An aspartate at the end of a helix, with an arginine beside it and two leucines nearby, marks the site considered here on RhaS, a bacterial helix-turn-helix transcriptional activator.

The target sequence is: MPRREDHHAPPPASSPTPAGADALQDPALLRRLLRAKDRMDAASHEAWPVKRLAEVSGVSEAHFARSFKRAFGLPPHRYLLTRRIEQATTLLRDTELSITEIAFATGWESLGTFGRIFRDITGQSPSALRLEARANMPPLDRVPACVLKAAQRPDLNIAVLEKRRRMAKDTF

The binder, a 116-residue nanobody, starts as: QLQLVESGGGLVQAGGSLRLSCTASGSIYYGGWFRQGPGKEREFVAYIFVGDGNTYYADSVKGRFTISRDNAKNTLYLQMNSLKSEDTAVYYCAARDKYDPYNRVWGKGTRVTVSS

The two are predicted to dock like this:
Amino acid sequence: MPRREDHHAPPPASSPTPAGADALQDPALLRRLLRAKDRMDAASHEAWPVKRLAEVSGVSEAHFARSFKRAFGLPPHRYLLTRRIEQATTLLRDTELSITEIAFATGWESLGTFGRIFRDITGQSPSALRLEARANMPPLDRVPACVLKAAQRPDLNIAVLEKRRRMAKDTF
Amino acid sequence: QLQLVESGGGLVQAGGSLRLSCTASGSIYYGGWFRQGPGKEREFVAYIFVGDGNTYYADSVKGRFTISRDNAKNTLYLQMNSLKSEDTAVYYCAARDKYDPYNRVWGKGTRVTVSS
Repeated sequence: MPRREDHHAPPPASSPTPAGADALQDPALLRRLLRAKDRMDAASHEAWPVKRLAEVSGVSEAHFARSFKRAFGLPPHRYLLTRRIEQATTLLRDTELSITEIAFATGWESLGTFGRIFRDITGQSPSALRLEARANMPPLDRVPACVLKAAQRPDLNIAVLEKRRRMAKDTF
Repeated sequence: QLQLVESGGGLVQAGGSLRLSCTASGSIYYGGWFRQGPGKEREFVAYIFVGDGNTYYADSVKGRFTISRDNAKNTLYLQMNSLKSEDTAVYYCAARDKYDPYNRVWGKGTRVTVSS
């Protein structure tokens, strides 16, 4: 039975339309996607092409990226970048490693790309964030949701932050 | 709230070794050791990403200090070898909770004195 669009898939075809982004109806698929996500969390500094994610999850390459986005709200590559930025942010706040050292330790191959994506996700440069942290700023529970959610787990919060950031536009 | 208790500090001769422990009341996700010597600002010593086990060190301790973890006991260790008088400081454990990673919690510290 072809699932032309998951909005049209029976069973129960006579029932109301399937739910939206969080309506992943296959628990086995969700567990497989979670396995891939957990692997990226544990080793975000490594490369995670779709082929590798498909292998660790048992989900086909053709199916993986769309299923991941449907389950978690953002594509696997964007999720990985967000995790890398969270780790870089932690190192900026907690260590005296150079920005160059942090970029390469967290999996970036270019300082230019690191700086651009860091600013895209956090709203400020790596050096500015470090300066702010060393000024002993109070706990940042008032920080814009996109930054707090990117730094936090569970992963649904990350998905919401990325979706809002993308929809708020890319005037970057 | 995550709570941290350091132990293992003491008096040791230069060239000697000492192992510090930091036991947490819950899961650690990011954590490490810092120190503050007399009249100095607190400085980073060693750090660990508990998830992947990657470790990071200040230049002044590379090759002499090793950070490690025991996740079953929620404990971080700092093995300090080839100690120098410059290593004399109060050593603090700091960590970030898995579910609140932007909020860093500090221990009360343990004193290490390296005699010449």

Numbering runs sequentially along each chain and follows no antibody scheme. Nothing here comes from measurement: every structure and every effect is predicted.

## Position 104, R to Y

The starting design cannot be placed reliably on the target, so its contacts are unknown. What happens when its third binding loop, CDR3, changes from R to Y at position 104?

The mutant is a poorer predicted binder, and it cannot be placed either. Losing a positive charge may matter against a site rich in acidic residues.

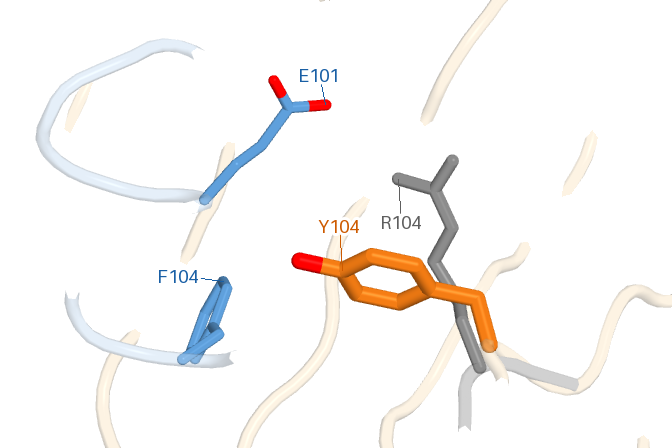
R to Y at binder position 104 is overlaid near target E101 and F104, with the old side chain gray, the new one orange and target residues blue. In every panel, a dashed line is a polar contact in that particular model; the text goes by what most predictions agree on, which may be fewer bonds.

## Position 29, Y to W

Binder Y29 lies in CDR1, its partners unknown. How does a larger ring fare, with Y to W at position 29?

This mutation is predicted to be damaging. Tryptophan adds bulk and lacks the hydroxyl, but no dependable contacts show which matters.

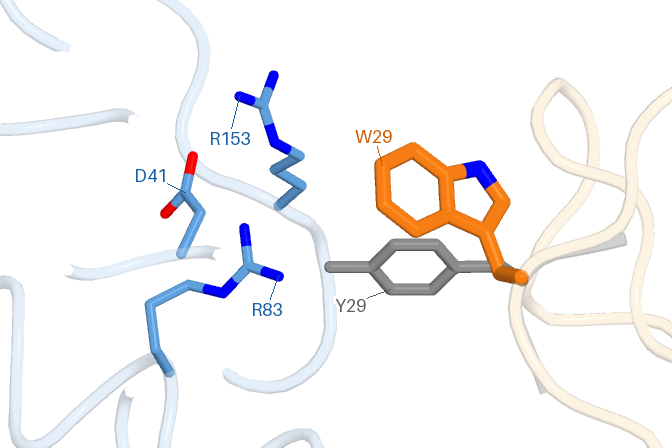
Y to W at position 29 appears with target D41, R83 and R153.

## Position 102, Y to Q

What about Y to Q at position 102, which trades a CDR3 ring with no known partners for a polar amide?

The result is a poorer predicted binder. Its placement stays uncertain, leaving the loss unexplained.

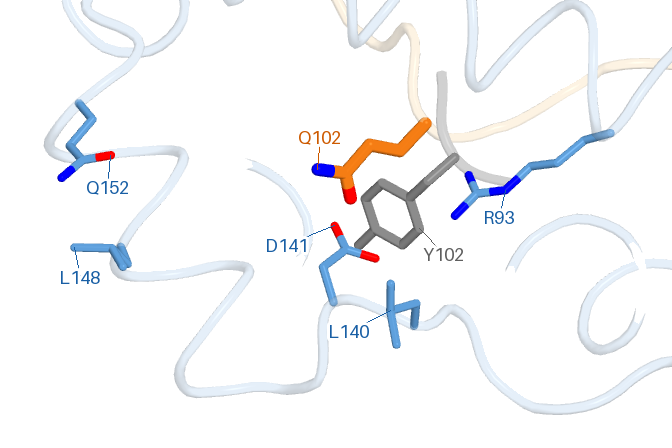
Y to Q at position 102 is shown with target R93, L140, D141, L148 and Q152.

## Position 49, F to K

Binder F49 is a hydrophobic CDR2 residue whose contacts are unresolved. What does F to K at position 49 do?

Lysine is predicted to be damaging. No reliable complex emerges, though a flexible, charged chain is plausibly a poor substitute for a nonpolar ring.

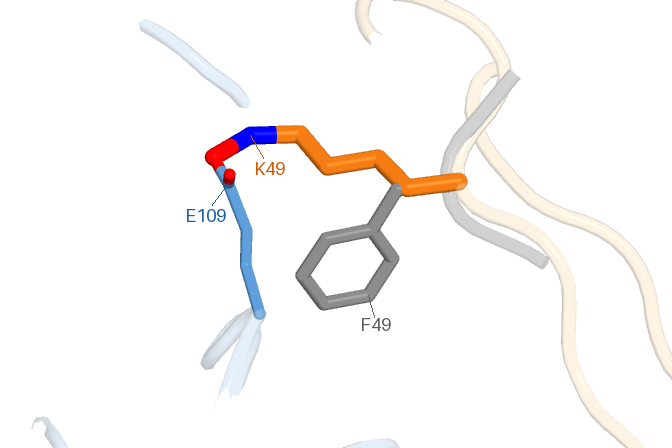
F to K at position 49 is overlaid near target E109.

## Position 30, Y to F

In CDR1, Y to F at position 30 removes only a hydroxyl, whose partners are unknown. Does so small a mutation register?

It does, giving a poorer predicted binder that still lacks a settled placement. The hydroxyl may help when a ring occupies this position.

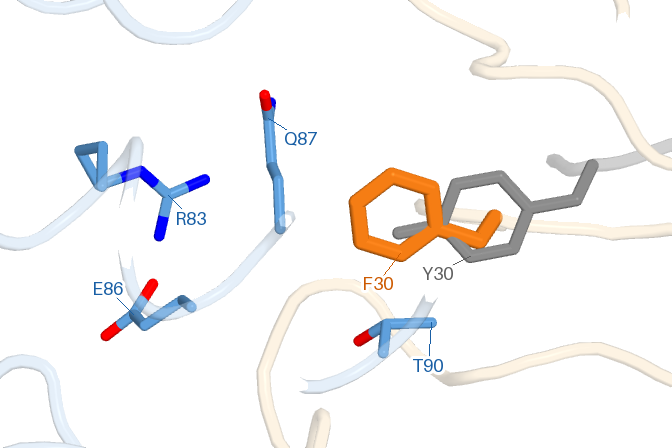
Y to F at position 30 appears with target R83, E86, Q87 and T90.

## Position 96, R to Q

Binder R96, near the base of CDR3, has no assignable contacts. What follows from R to Q at position 96, which keeps polarity and removes charge?

The mutation is predicted to be damaging. The complex remains uncertain, but as at position 104, a positive charge may suit the acidic site.

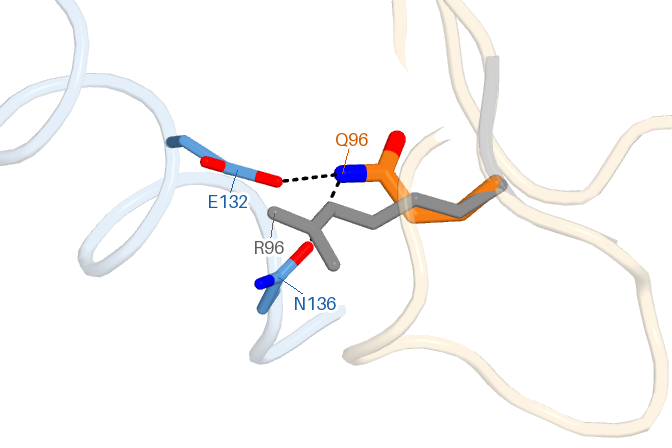
R to Q at position 96 is overlaid near target E132 and N136.

## Position 29, Y to F

With the contacts of binder Y29 still unknown, how does Y to F at position 29, which preserves the ring, compare?

This mutant is a poorer predicted binder, with no trustworthy placement. Since both phenylalanine and tryptophan fall short, the tyrosine hydroxyl may be useful.

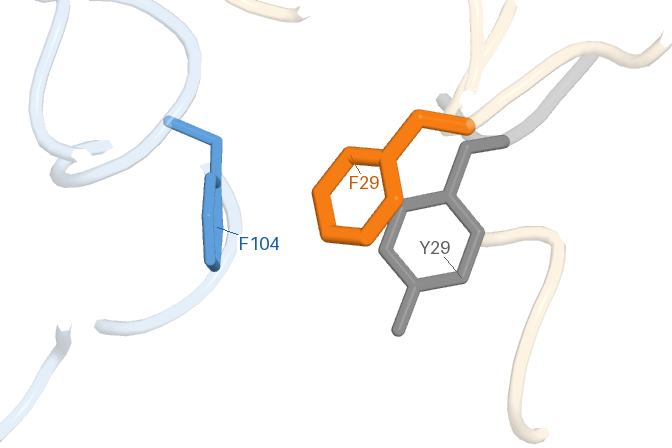
Y to F at position 29 is overlaid near target F104.

## Position 52, D to Y

Binder D52 sits between two glycines in CDR2, its partners undetermined. What comes of D to Y at position 52?

Tyrosine is predicted to be damaging. No reliable contacts explain this, although a small aspartate often suits a tight turn better than a bulky ring does.

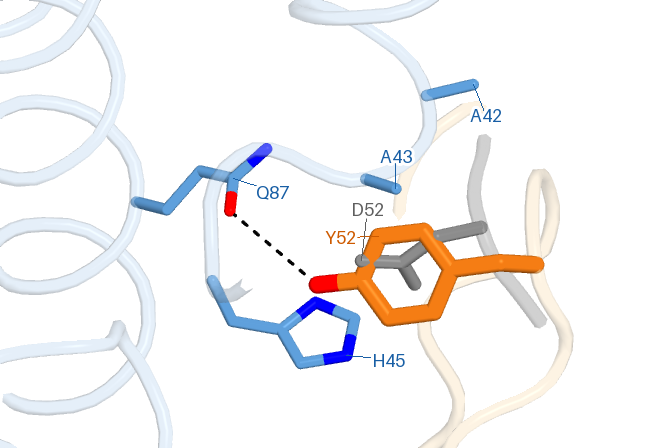
D to Y at position 52 is shown with target A42, A43, H45 and Q87.

## Position 56, Y to L

On the strand leaving CDR2, binder Y56 also lacks known partners. Can a branched hydrophobic chain stand in, with Y to L at position 56?

Leucine makes a poorer predicted binder, so the starting sequence remains the best design so far. Placement is again doubtful, but hydrophobicity alone seems insufficient here.

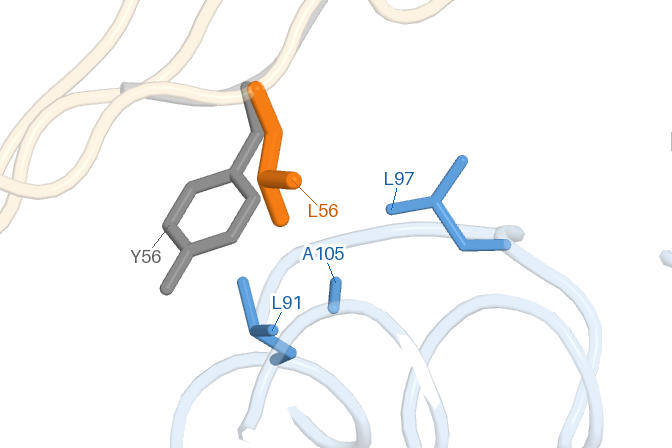
Y to L at position 56 is overlaid near target L91, L97 and A105.

## Position 30, Y to G

What if the side chain of binder Y30, whatever it touches, is removed altogether by Y to G at position 30?

The mutant is a far better predicted binder and becomes the best design so far. It now adopts a well-defined position on the target, although G30 itself makes no lasting contact. The benefit is probably indirect: glycine may remove an obstructing ring, which phenylalanine retains, or let CDR1 bend differently.

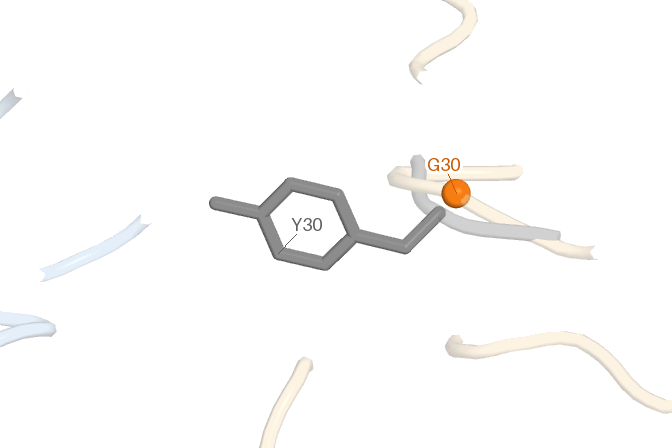
Y to G at position 30 is overlaid, with no target residue near enough to draw.

## Position 47, Y to K

In the G30 design, binder Y47, at the start of CDR2, rests against target T90, L91, D94 and T95 and hydrogen-bonds to D94. How does Y to K at position 47 fare beside that acid?

It is predicted to be severely damaging, and the binder loses its defined placement. Lysine could in principle pair with aspartate, but it probably cannot replace the ring's broad packing.

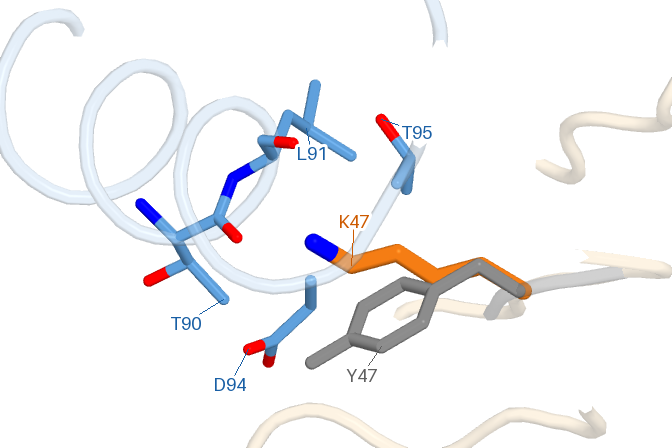
Y to K at position 47 is overlaid beside target T90, L91, D94 and T95.

## Position 47, Y to T

Y to T at position 47 keeps a hydroxyl, the group tyrosine offers target D94. Is that enough?

No, this is a far poorer predicted binder, with no dependable complex. Threonine is likely too short to reach the aspartate or cover target T90 and L91.

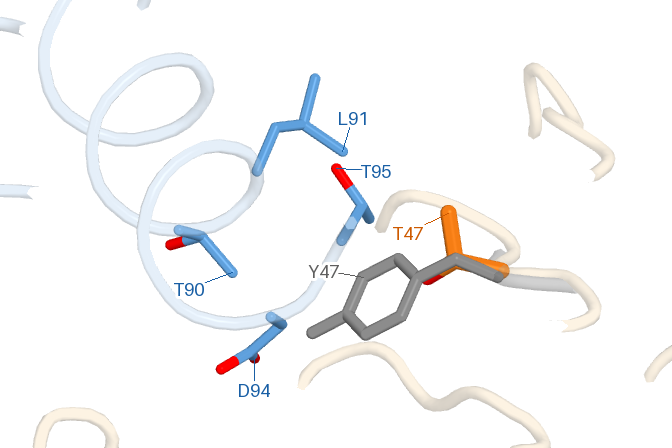
Y to T at position 47 is superimposed near target T90, L91, D94 and T95.

## Position 56, Y to N

Binder Y56 now lies against target L91, L97 and A105. What is the effect of Y to N at position 56?

Asparagine is predicted to be highly damaging, and the placement becomes uncertain. Together with the earlier leucine mutant, this suggests that the nonpolar patch favors a broad, flat ring.

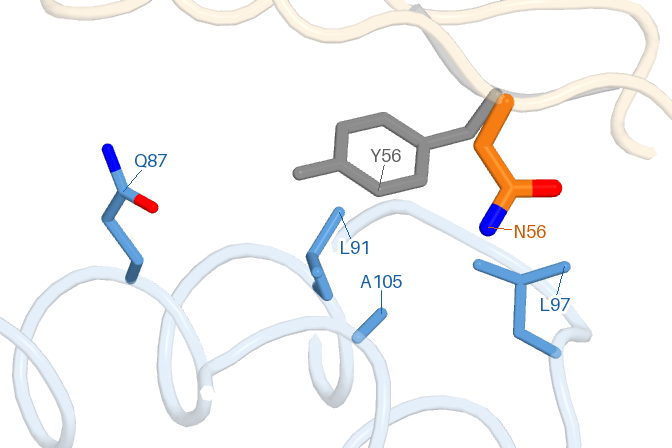
Y to N at position 56 is overlaid near target Q87, L91, L97 and A105.

## Position 99, Y to K

Binder Y99, in CDR3, has no persistent contact with the target. Does Y to K at position 99 make a difference?

The mutation is predicted to be advantageous, and K99 joins G30 in the best design so far. The binder shifts on the target, yet lysine gains no regular partner, so contacts do not explain the gain. A charged side chain may simply suit an exposed loop.

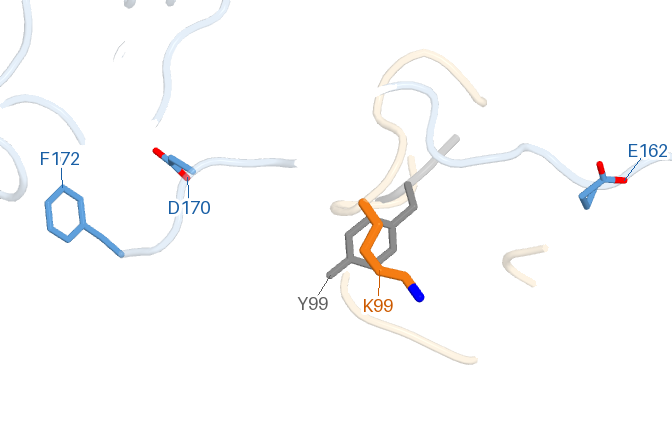
Y to K at position 99 appears with target E162, D170 and F172.

## Position 49, F to K alongside G30 and K99

Binder F49 now nestles against target Q87, T90 and L91. How does F to K at position 49 behave in this setting?

It yields a far poorer predicted binder that cannot be placed reliably. The likely costs are lost ring packing and a charge brought against the target's leucine.

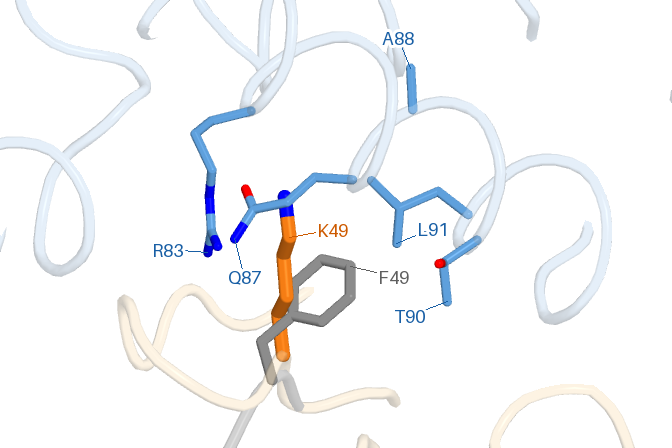
F to K at position 49 is overlaid near target R83, Q87, A88, T90 and L91.

## Position 49, F to D

What about the opposite charge, F to D at position 49, in place of the ring that covers target Q87, T90 and L91?

Aspartate is also predicted to be severely damaging, leaving no settled complex. With both charges disfavored, the position probably needs nonpolar surface.

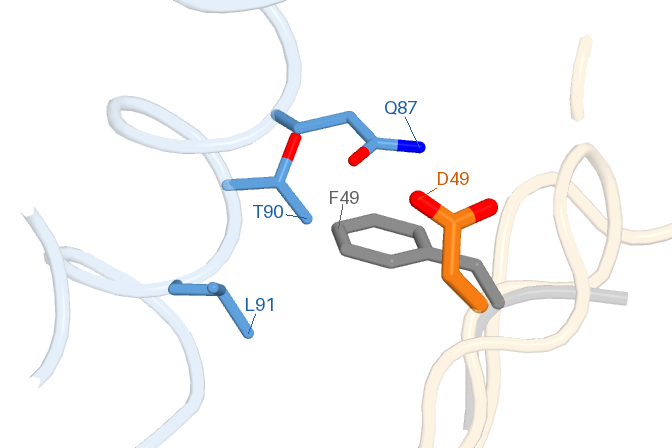
F to D at position 49 is overlaid near target Q87, T90 and L91.

## Position 100, D to E

Binder D100, in CDR3, has no consistent target partner. What happens when D to E at position 100 lengthens it by one carbon?

The mutation is predicted to be tolerated, with no clear gain, and is not carried forward. The binder shifts, but E100 also finds no lasting partner, so preserving the charge plausibly changes little.

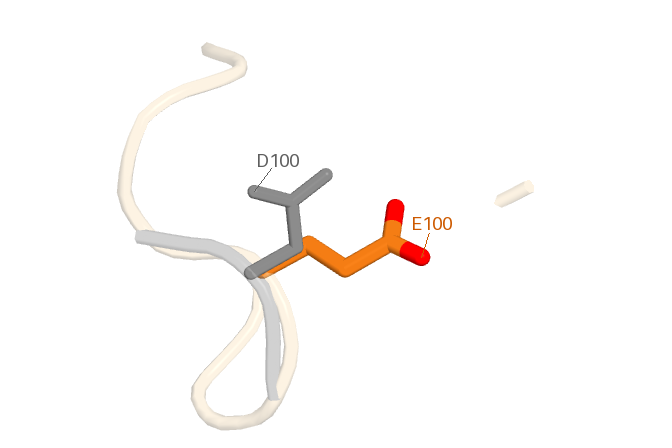
D to E at position 100 is overlaid, with no target residue close enough to show.

## What the target favors

The best design overall carries Y to G at position 30 and Y to K at position 99. It is a far better predicted binder than the start, with a confidently modelled interface.

Its sequence is: QLQLVESGGGLVQAGGSLRLSCTASGSIYGGGWFRQGPGKEREFVAYIFVGDGNTYYADSVKGRFTISRDNAKNTLYLQMNSLKSEDTAVYYCAARDKKDPYNRVWGKGTRVTVSS

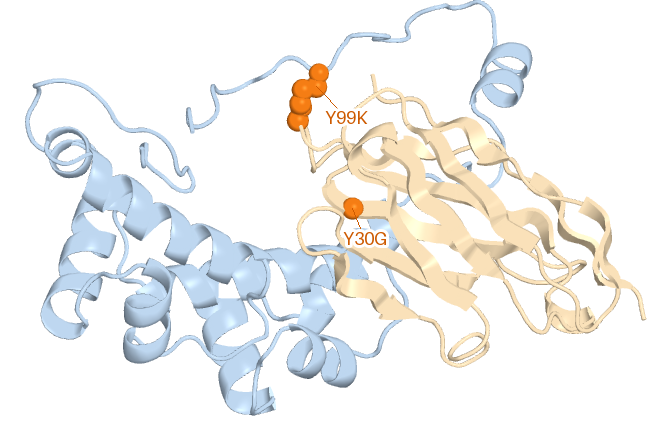
The whole complex shows the target in pale blue and the binder in pale orange, with mutated positions 30 and 99 as orange spheres.

The predictions favor aromatic rings around target L91. Binder Y47 combines packing with a hydrogen bond to target D94, F49 covers the neighboring stretch of helix, and Y56 extends onto target L97 and A105. At the margins, binder Y29 touches target T90, while binder F44, never mutated here, lies along target T95, E96 and L97 and makes a backbone hydrogen bond to E96.

Polar contacts surround these rings. Binder R96 and R104 both form salt bridges with target D94, which may explain why replacing either is disfavored. Binder D52 touches target A42 and hydrogen-bonds to Q87. Untested contacts include a hydrogen bond from binder N54 to target H45 and a salt bridge from binder K62 to target E101. The charge match is imperfect, since binder D59 lies near target E101 and binder R96 near target R93.

For the binder, then, the predictions favor keeping tyrosine at 29, 47 and 56, phenylalanine at 49, aspartate at 52 and arginine at 96 and 104, with glycine at 30 and lysine at 99 apparently helping indirectly. They argue most strongly against a ring at 30 and against charged or small polar replacements for the rings at 47, 49 and 56.